# Interface changes in a nanobody against the ribonuclease P protein component

Target: ribonuclease P protein component, from Betaproteobacteria (possibly one domain of it): MPVTRATFPRHYRLIKTDEFSSVFGFRKAVKSRHFLLHYRPQTESEQTGPRLGLVVAKRLLRRSVDRNLIRRLARESFRLIRSRLVQRDLVLRLATRPAELDRRALAEEMQSLFDKMSTTRR

Starting nanobody (VHH), numbered sequentially along the chain: DVQLVESGGGLVQPGGSLRLSCAASGDIDDILLSGWYRQAPGKQRELVATILIYGSTNYADSVKGRFTISRDNAKNTVYLQMNSLRPEDTAVYYCNALIYGRSGRIYDYWGQGTLVTVSS

A model of the two together, with the target as the first chain:
Amino acid sequence: MPVTRATFPRHYRLIKTDEFSSVFGFRKAVKSRHFLLHYRPQTESEQTGPRLGLVVAKRLLRRSVDRNLIRRLARESFRLIRSRLVQRDLVLRLATRPAELDRRALAEEMQSLFDKMSTTRR
Amino acid sequence: DVQLVESGGGLVQPGGSLRLSCAASGDIDDILLSGWYRQAPGKQRELVATILIYGSTNYADSVKGRFTISRDNAKNTVYLQMNSLRPEDTAVYYCNALIYGRSGRIYDYWGQGTLVTVSS
């Protein structure tokens, strides 16, 4: 049994500028109170599983610890559902400053957005 | 709807500098991606520089180290600082933006262009 596992392996991550540009250029997003989830379908050559990029602007959360909390919640929410997600590239973007950083409420909000990308429809 | 207005073009000597501005107005919640393109006479329009909503930038090889793209989110304005200008930089420069509107729609917009002439 492996002693360690990557919780957010690189093949699940969007990193490059052109990867983010491609998601935004598909012009599709779903919205929650504080977040937008932008998405695009993957081509057949890209189908290695869903990928996630994160945008957490300093202008909305000045402290790096707060931005890192948002990123951590997003990665965990994605990890919990990613086996059920449609083959898409996703960008989760903080769009509205939260009045307070309620971890449970924010995680539930993120889960509701990711659920819209799920393949578990009957 | 959205309007993009470029300014800052003009005539400048080789080695000179210009700063282009692109002010966006209208139905704007966020600007997701902005860029500058240019078209010289007899040539196809080419990418000069882009900037993503979180500040990541990309440049054409021909302008790296000389041009800097930046944005001011409060003013919905994108800038192109052009230093060490050369005659081959002569072109009409176009602003482009992919905008998330308050309606929830995402649209691509272009400005009318501003002429930059680099000549002795």

All structures and binding effects described here are computational predictions; no experimental measurements were used.

## Y100F

Y100F is predicted to make binding much weaker than in the reference, here the starting design, which therefore stays in place. Y100 sits in CDR3 of the binder and rests against L36, a strand residue of the target. With phenylalanine, the model no longer gives a placement that can be trusted, so the new contacts cannot be read. Phenylalanine keeps the aromatic ring and loses only the hydroxyl, which suggests that the hydroxyl matters, although the contact with L36 does not show how.

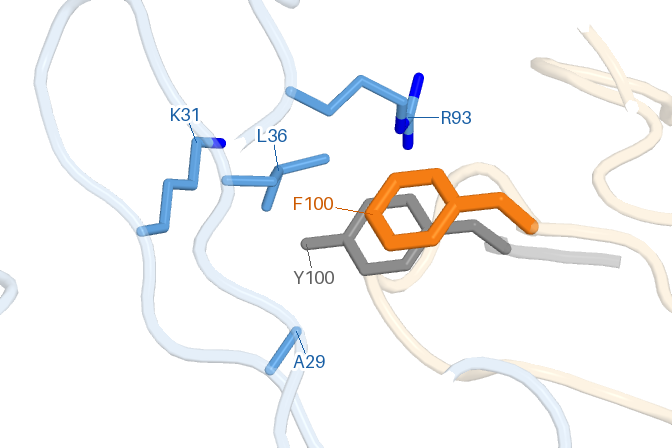
Close-up of Y100F with target residues A29, K31, L36 and R93; the old side chain is gray, the new one orange and the target's residues blue. Each close-up shows one of several predicted models, with close polar atoms joined by dashes; the text goes by what most predictions agree on, which may be fewer bonds.

## L33S

L33S was evaluated for its effect on binding to the target, and the predicted call is unfavorable. The reference is unchanged. L33, in CDR1, makes only slight contact with the target's helix residue S21. The serine version has no reliable modelled pose. Serine is smaller and more polar than leucine, so a likely reason is the loss of greasy bulk, though such a light contact explains the result only in part.

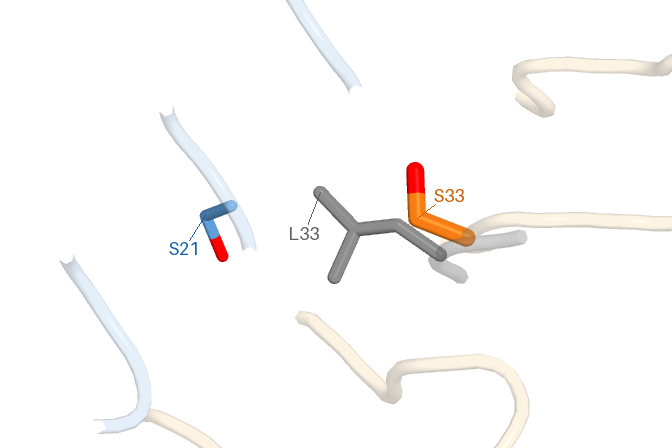
Close-up of L33S with target residue S21.

## D30L + D108E

As a result of D30L + D108E, predicted affinity decreases sharply, and the reference is kept. In the reference, D30 in CDR1 forms salt bridges with the target's R59 and R93, while D108 in CDR3 lies against the target's R27. The candidate's interface is not modelled with any confidence. Leucine has no charge to offer two arginines, which probably hurts, but the two changes came together and their shares cannot be separated.

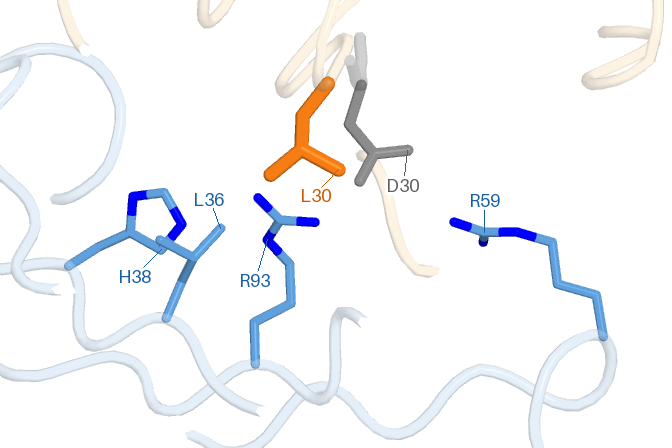
Close-up of D30L, laid onto the earlier design's pose, with target residues L36, H38, R59 and R93.

## Y54W + Y100Q

The predicted change in binding for Y54W + Y100Q is a large decrease, so the reference does not move. Y54, in CDR2, contacts the target's F20 and V55; Y100 covers L36. No dependable arrangement emerges for the pair. Glutamine lacks the aromatic ring that tyrosine places on L36, a plausible source of trouble, but the larger tryptophan at 54 may contribute as well.

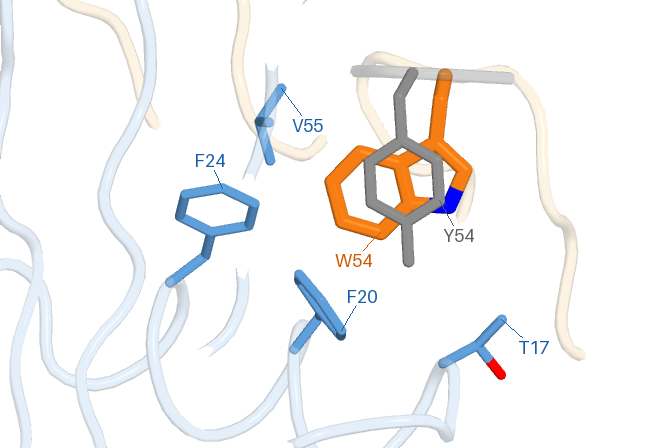
Close-up of Y54W with target residues T17, F20, F24 and V55.

## N58K + L98I

N58K + L98I is expected to improve binding, and this candidate becomes the reference. N58, in CDR2, has no lasting contact with the target; K58 reaches D18 and forms a salt bridge with it. In CDR3, L98 lies against F24 and R27, whereas I98 touches both only lightly. Elsewhere, L32 gains contact with R93, L33 settles more firmly on S21, and the backbone of I106 hydrogen-bonds to R27. The new pairing of opposite charges at D18 is a likely benefit, but the effect of each change alone is unknown.

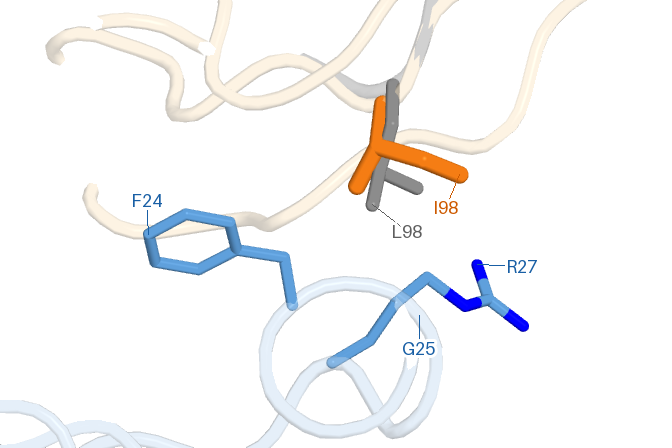
Close-up of L98I with target residues F24, G25 and R27.

## Y54D + Y107G

Y54D + Y107G is predicted to make binding stronger, and the reference now carries both changes. Y54 contacts F20 and V55 on the target; D54 holds no steady contact there. Y107, in CDR3, only grazes R27, and so does G107. The neighboring I53 picks up V55, while S56 gives up its hydrogen bond to T17. The contacts do not fully explain the gain, since more appear to be lost than won. They do suggest that an aromatic side chain at 54 is dispensable.

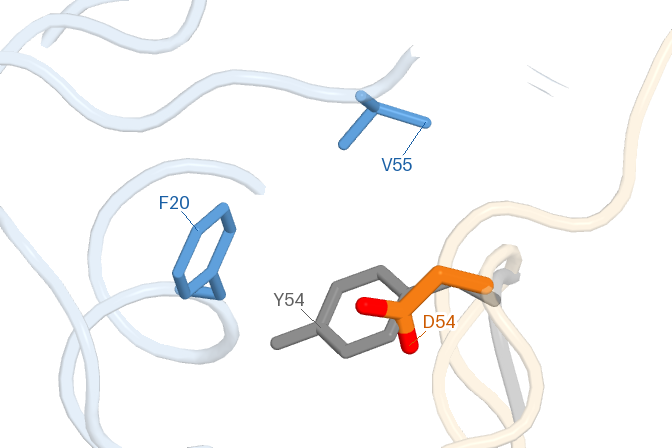
Close-up of Y54D with target residues F20 and V55.

## L33P

L33P was evaluated for its effect on binding to the target, and the predicted call is strongly unfavorable. The reference stays as it was. L33 now rests on S21 in the target's helix, and the proline version yields no pose worth trusting. Proline is smaller than leucine and restricts the backbone, so it probably disturbs both the contact and the shape of CDR1.

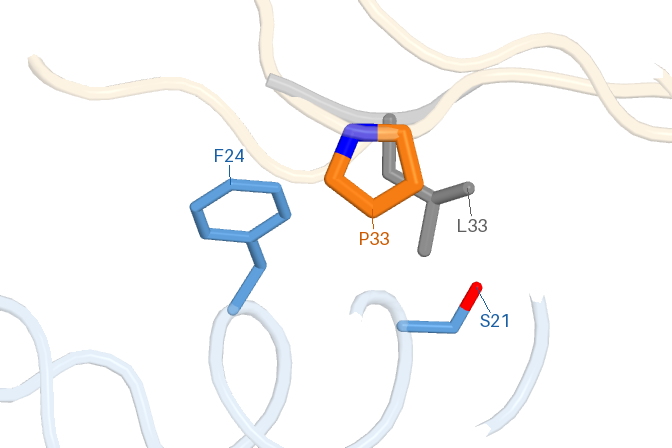
Close-up of L33P, laid onto the earlier design's pose, with target residues S21 and F24.

## L32D

As a result of L32D, predicted affinity decreases sharply, leaving the reference in place. L32, in CDR1, sits among F24, H38 and R93 of the target. With aspartate, the modelled interface becomes too uncertain to interpret. A negative charge might be expected to suit R93, but it is a poor substitute for a greasy side chain against F24, and that mismatch probably dominates.

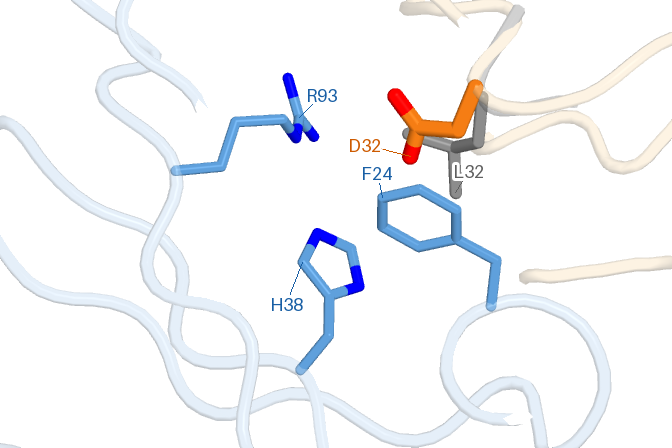
Close-up of L32D, laid onto the earlier design's pose, with target residues F24, H38 and R93.

## Y100L

The predicted change in binding for Y100L is a large decrease, and the reference is retained. Y100 still covers L36 from CDR3. Leucine is greasy too, yet the model finds no convincing placement for this candidate. Leucine has neither the ring nor the hydroxyl of tyrosine, so hydrophobic character alone does not seem to be enough beside L36.

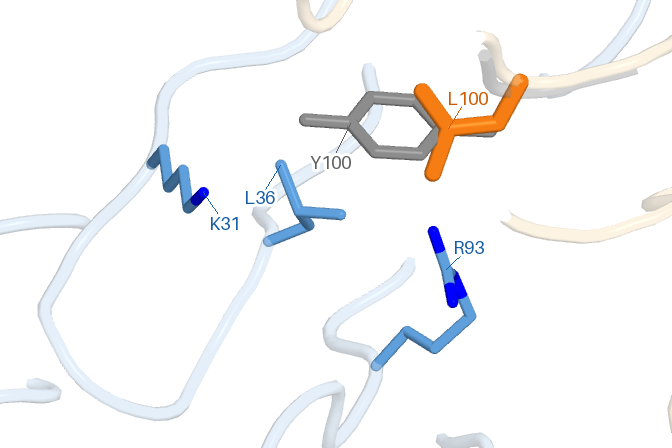
Close-up of Y100L, laid onto the earlier design's pose, with target residues K31, L36 and R93.

## L52N

L52N is expected to weaken binding considerably, and the reference holds. L52, in CDR2, lies against T17, F20 and F24, all on helices of the target. The asparagine version has no trustworthy pose. Asparagine is polar where leucine is greasy, so it is likely to be a poor partner for the two phenylalanines.

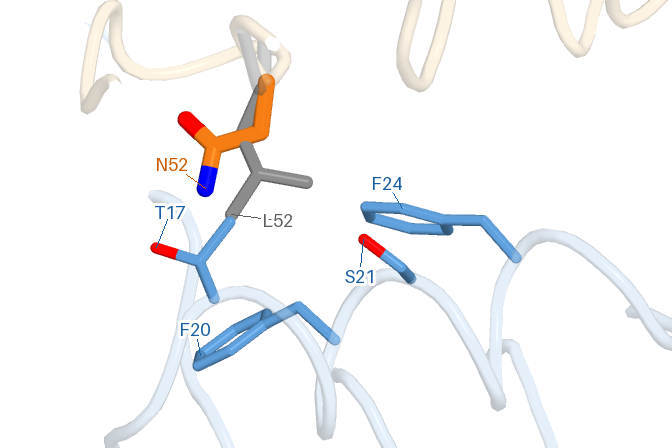
Close-up of L52N, laid onto the earlier design's pose, with target residues T17, F20, S21 and F24.

## L52F + Y100Q

L52F + Y100Q is predicted to make binding much weaker, so neither change is carried forward. In the reference, L52 contacts T17, F20 and F24, and Y100 contacts L36. The modelled complex is again too unsure to show what replaces them. Phenylalanine stays hydrophobic but is bulkier than leucine and may not fit, while glutamine removes the ring at 100. The result cannot be assigned to either one.

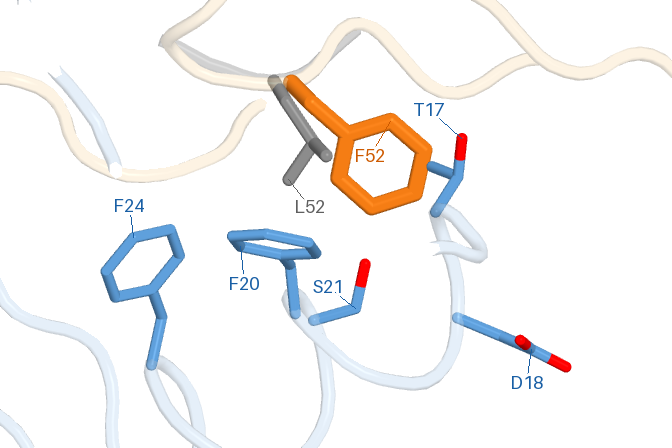
Close-up of L52F, laid onto the earlier design's pose, with target residues T17, D18, F20, S21 and F24.

## D30P + G107S

D30P + G107S was evaluated for its effect on binding to the target, and the predicted call is unfavorable. The reference remains. D30 holds salt bridges with R59 and R93; P30 keeps only a faint touch on R93. At 107, serine grazes R27 much as glycine does. L52 gains S21, and S56 regains its hydrogen bond to T17, but these additions do not rescue the candidate. The lost charge pairing is the likeliest cause, though the changes were not tested separately.

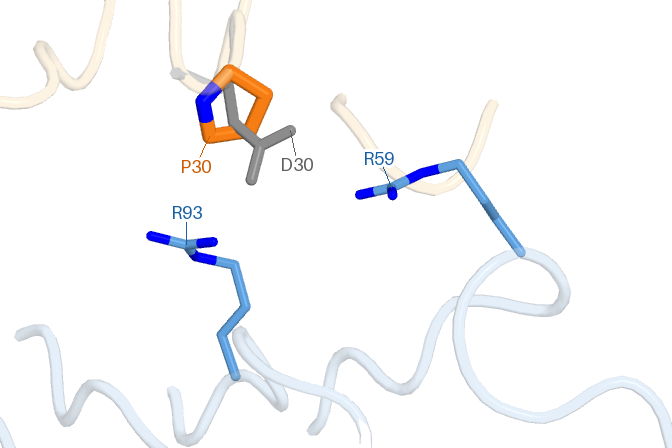
Close-up of D30P with target residues R59 and R93.

## L33Q + D108Q

As a result of L33Q + D108Q, predicted affinity decreases sharply, and the reference stands. L33 rests on S21, and D108 lies against R27. Neither replacement can be placed with confidence. Glutamine is polar where leucine is greasy, and uncharged where aspartate could attract an arginine; either loss could matter, and the pair does not show which.

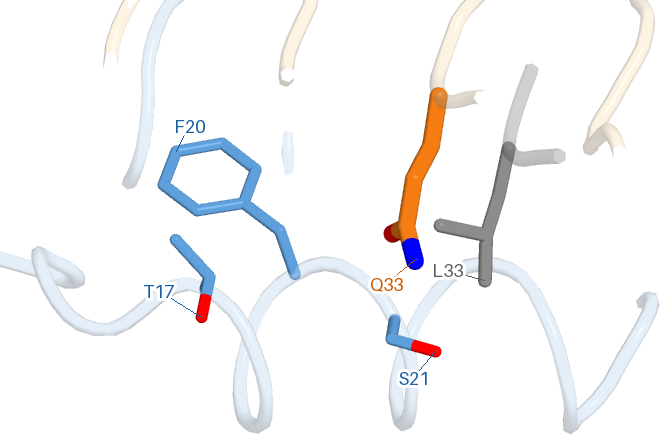
Close-up of L33Q with target residues T17, F20 and S21.

## G107R

The predicted change in binding for G107R is a decrease, and G107 stays in the reference. Glycine at this CDR3 position only brushes the target's R27, and arginine does no more. Meanwhile, the neighboring D108 loses its own contact with R27. Placing a positive charge near another one probably causes repulsion, which would fit that loss.

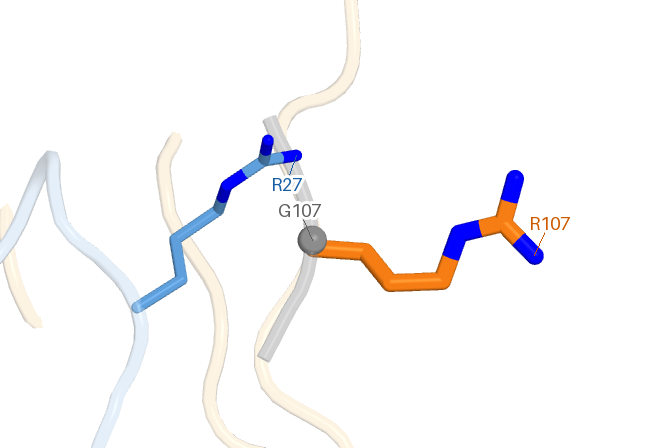
Close-up of G107R with target residue R27.

## L52I

L52I is expected to improve binding, and isoleucine enters the reference. L52 contacts T17, F20 and F24; I52 keeps T17 and F20 and exchanges F24 for S21. In CDR3, I98 also shifts, giving up F24 and resting on R27. Isoleucine is as greasy as leucine but branches closer to the backbone, and that shape may suit this helical surface better.

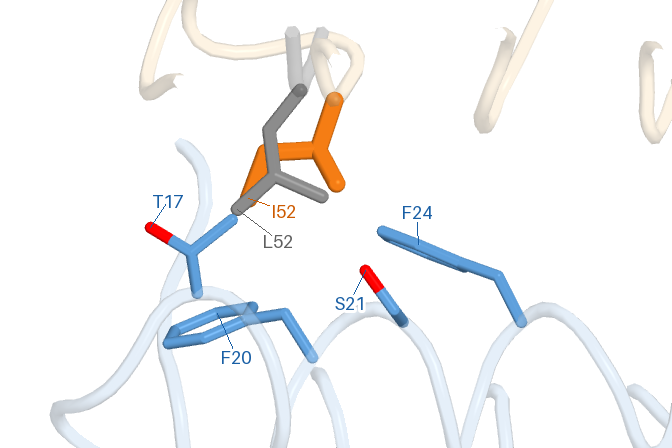
Close-up of L52I with target residues T17, F20, S21 and F24.

## Y100D

Y100D is predicted to make binding much weaker, and the reference keeps its tyrosine. Y100 contacts L36; D100 instead forms a salt bridge with R93, while I53 loses its own contact with R93. A new charge pair might look attractive, but it apparently does not repay the loss of tyrosine from L36.

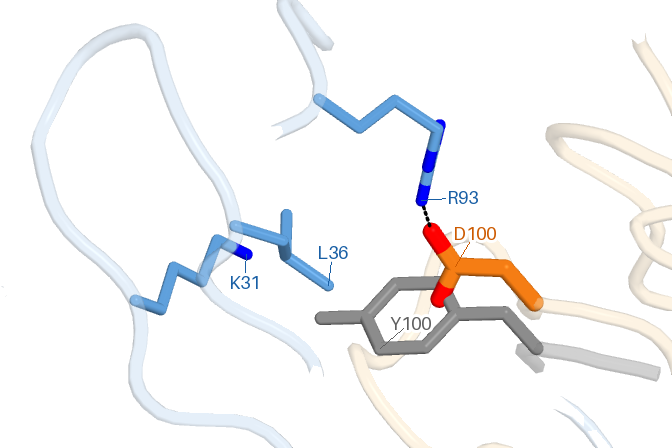
Close-up of Y100D with target residues K31, L36 and R93.

## D30S + I53L

D30S + I53L was evaluated for its effect on binding to the target, and the predicted call is strongly unfavorable. The reference is not replaced. The salt bridges from D30 to R59 and R93 give way to a single hydrogen bond from S30 to R93. L53 keeps F24 and R93 and adds V55. The whole pose shifts, however: L32 loses R93, K58 no longer rests on D18, and the I106 backbone loses its hydrogen bond to R27. Serine's lack of charge is a probable contributor, but the part played by I53L is unresolved.

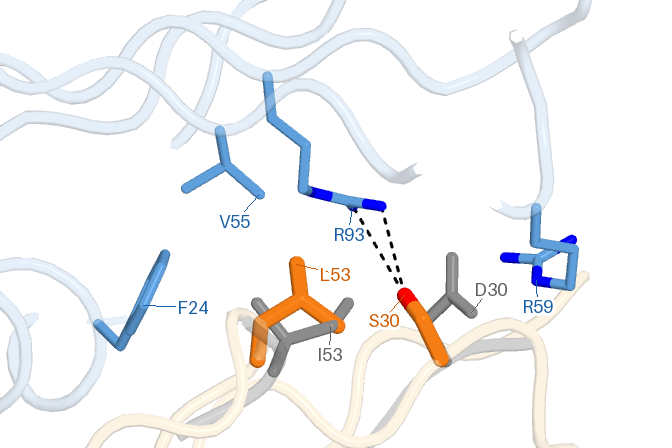
Close-up of I53L and D30S with target residues F24, V55, R59 and R93.

## I106R

As a result of I106R, predicted affinity decreases sharply, and the reference is unchanged. I106, in CDR3, lies against R27 and K28, and its backbone hydrogen-bonds to R27. The arginine version has no pose firm enough to read. Arginine brings a positive charge toward two positively charged residues, so repulsion is a likely reason.

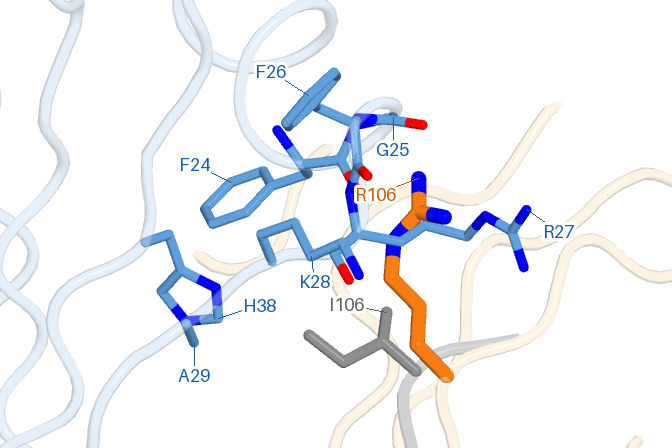
Close-up of I106R, laid onto the earlier design's pose, with target residues F24, G25, F26, R27, K28, A29 and H38.

## Final design

The overall best is the L52I candidate, which also carries N58K, L98I, Y54D and Y107G. Its predicted binding is far stronger than that of the starting design, and its interface is modelled with confidence.

Final nanobody: DVQLVESGGGLVQPGGSLRLSCAASGDIDDILLSGWYRQAPGKQRELVATIIIDGSTKYADSVKGRFTISRDNAKNTVYLQMNSLRPEDTAVYYCNAIIYGRSGRIGDYWGQGTLVTVSS

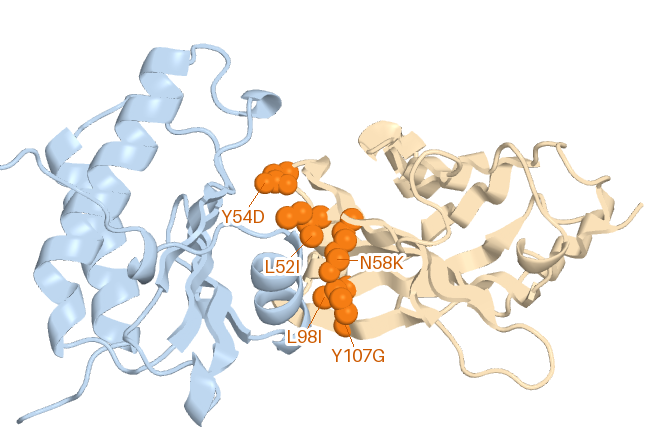
The whole final complex, with the target pale blue, the binder pale orange and the side chains that differ from the start shown as orange spheres.

## What this target wants from a binder

The predictions favor greasy, well-fitted side chains against the target's helices. Position 52 does best with isoleucine; leucine is acceptable, asparagine is not, and phenylalanine failed in company with another change. Leucine is favored at 32, where aspartate fails, and at 33, where serine and proline fail alone and glutamine fails in a pair.

Charge should complement the target. Aspartate at 30 faces R59 and R93, and every candidate without it is predicted to be worse, though always alongside a second change. Lysine at 58 pairs with D18 in the final design, but its benefit was never separated from that of L98I. Near R27 and K28, added positive charge is best avoided: arginine fails at both 106 and 107. Isoleucine suits 106, and aspartate at 108 is worth keeping, although its replacements were tested only in pairs.

Position 100 calls for tyrosine. Phenylalanine, leucine and aspartate each fail there alone, and glutamine fails in both of its pairs, so neither a ring, nor greasiness, nor a new salt bridge is a sufficient substitute. Positions 54 and 107 look more tolerant: together, aspartate and glycine replace two tyrosines with a predicted gain. Isoleucine at 53 remains the safer choice, since leucine was tried only with the loss of D30.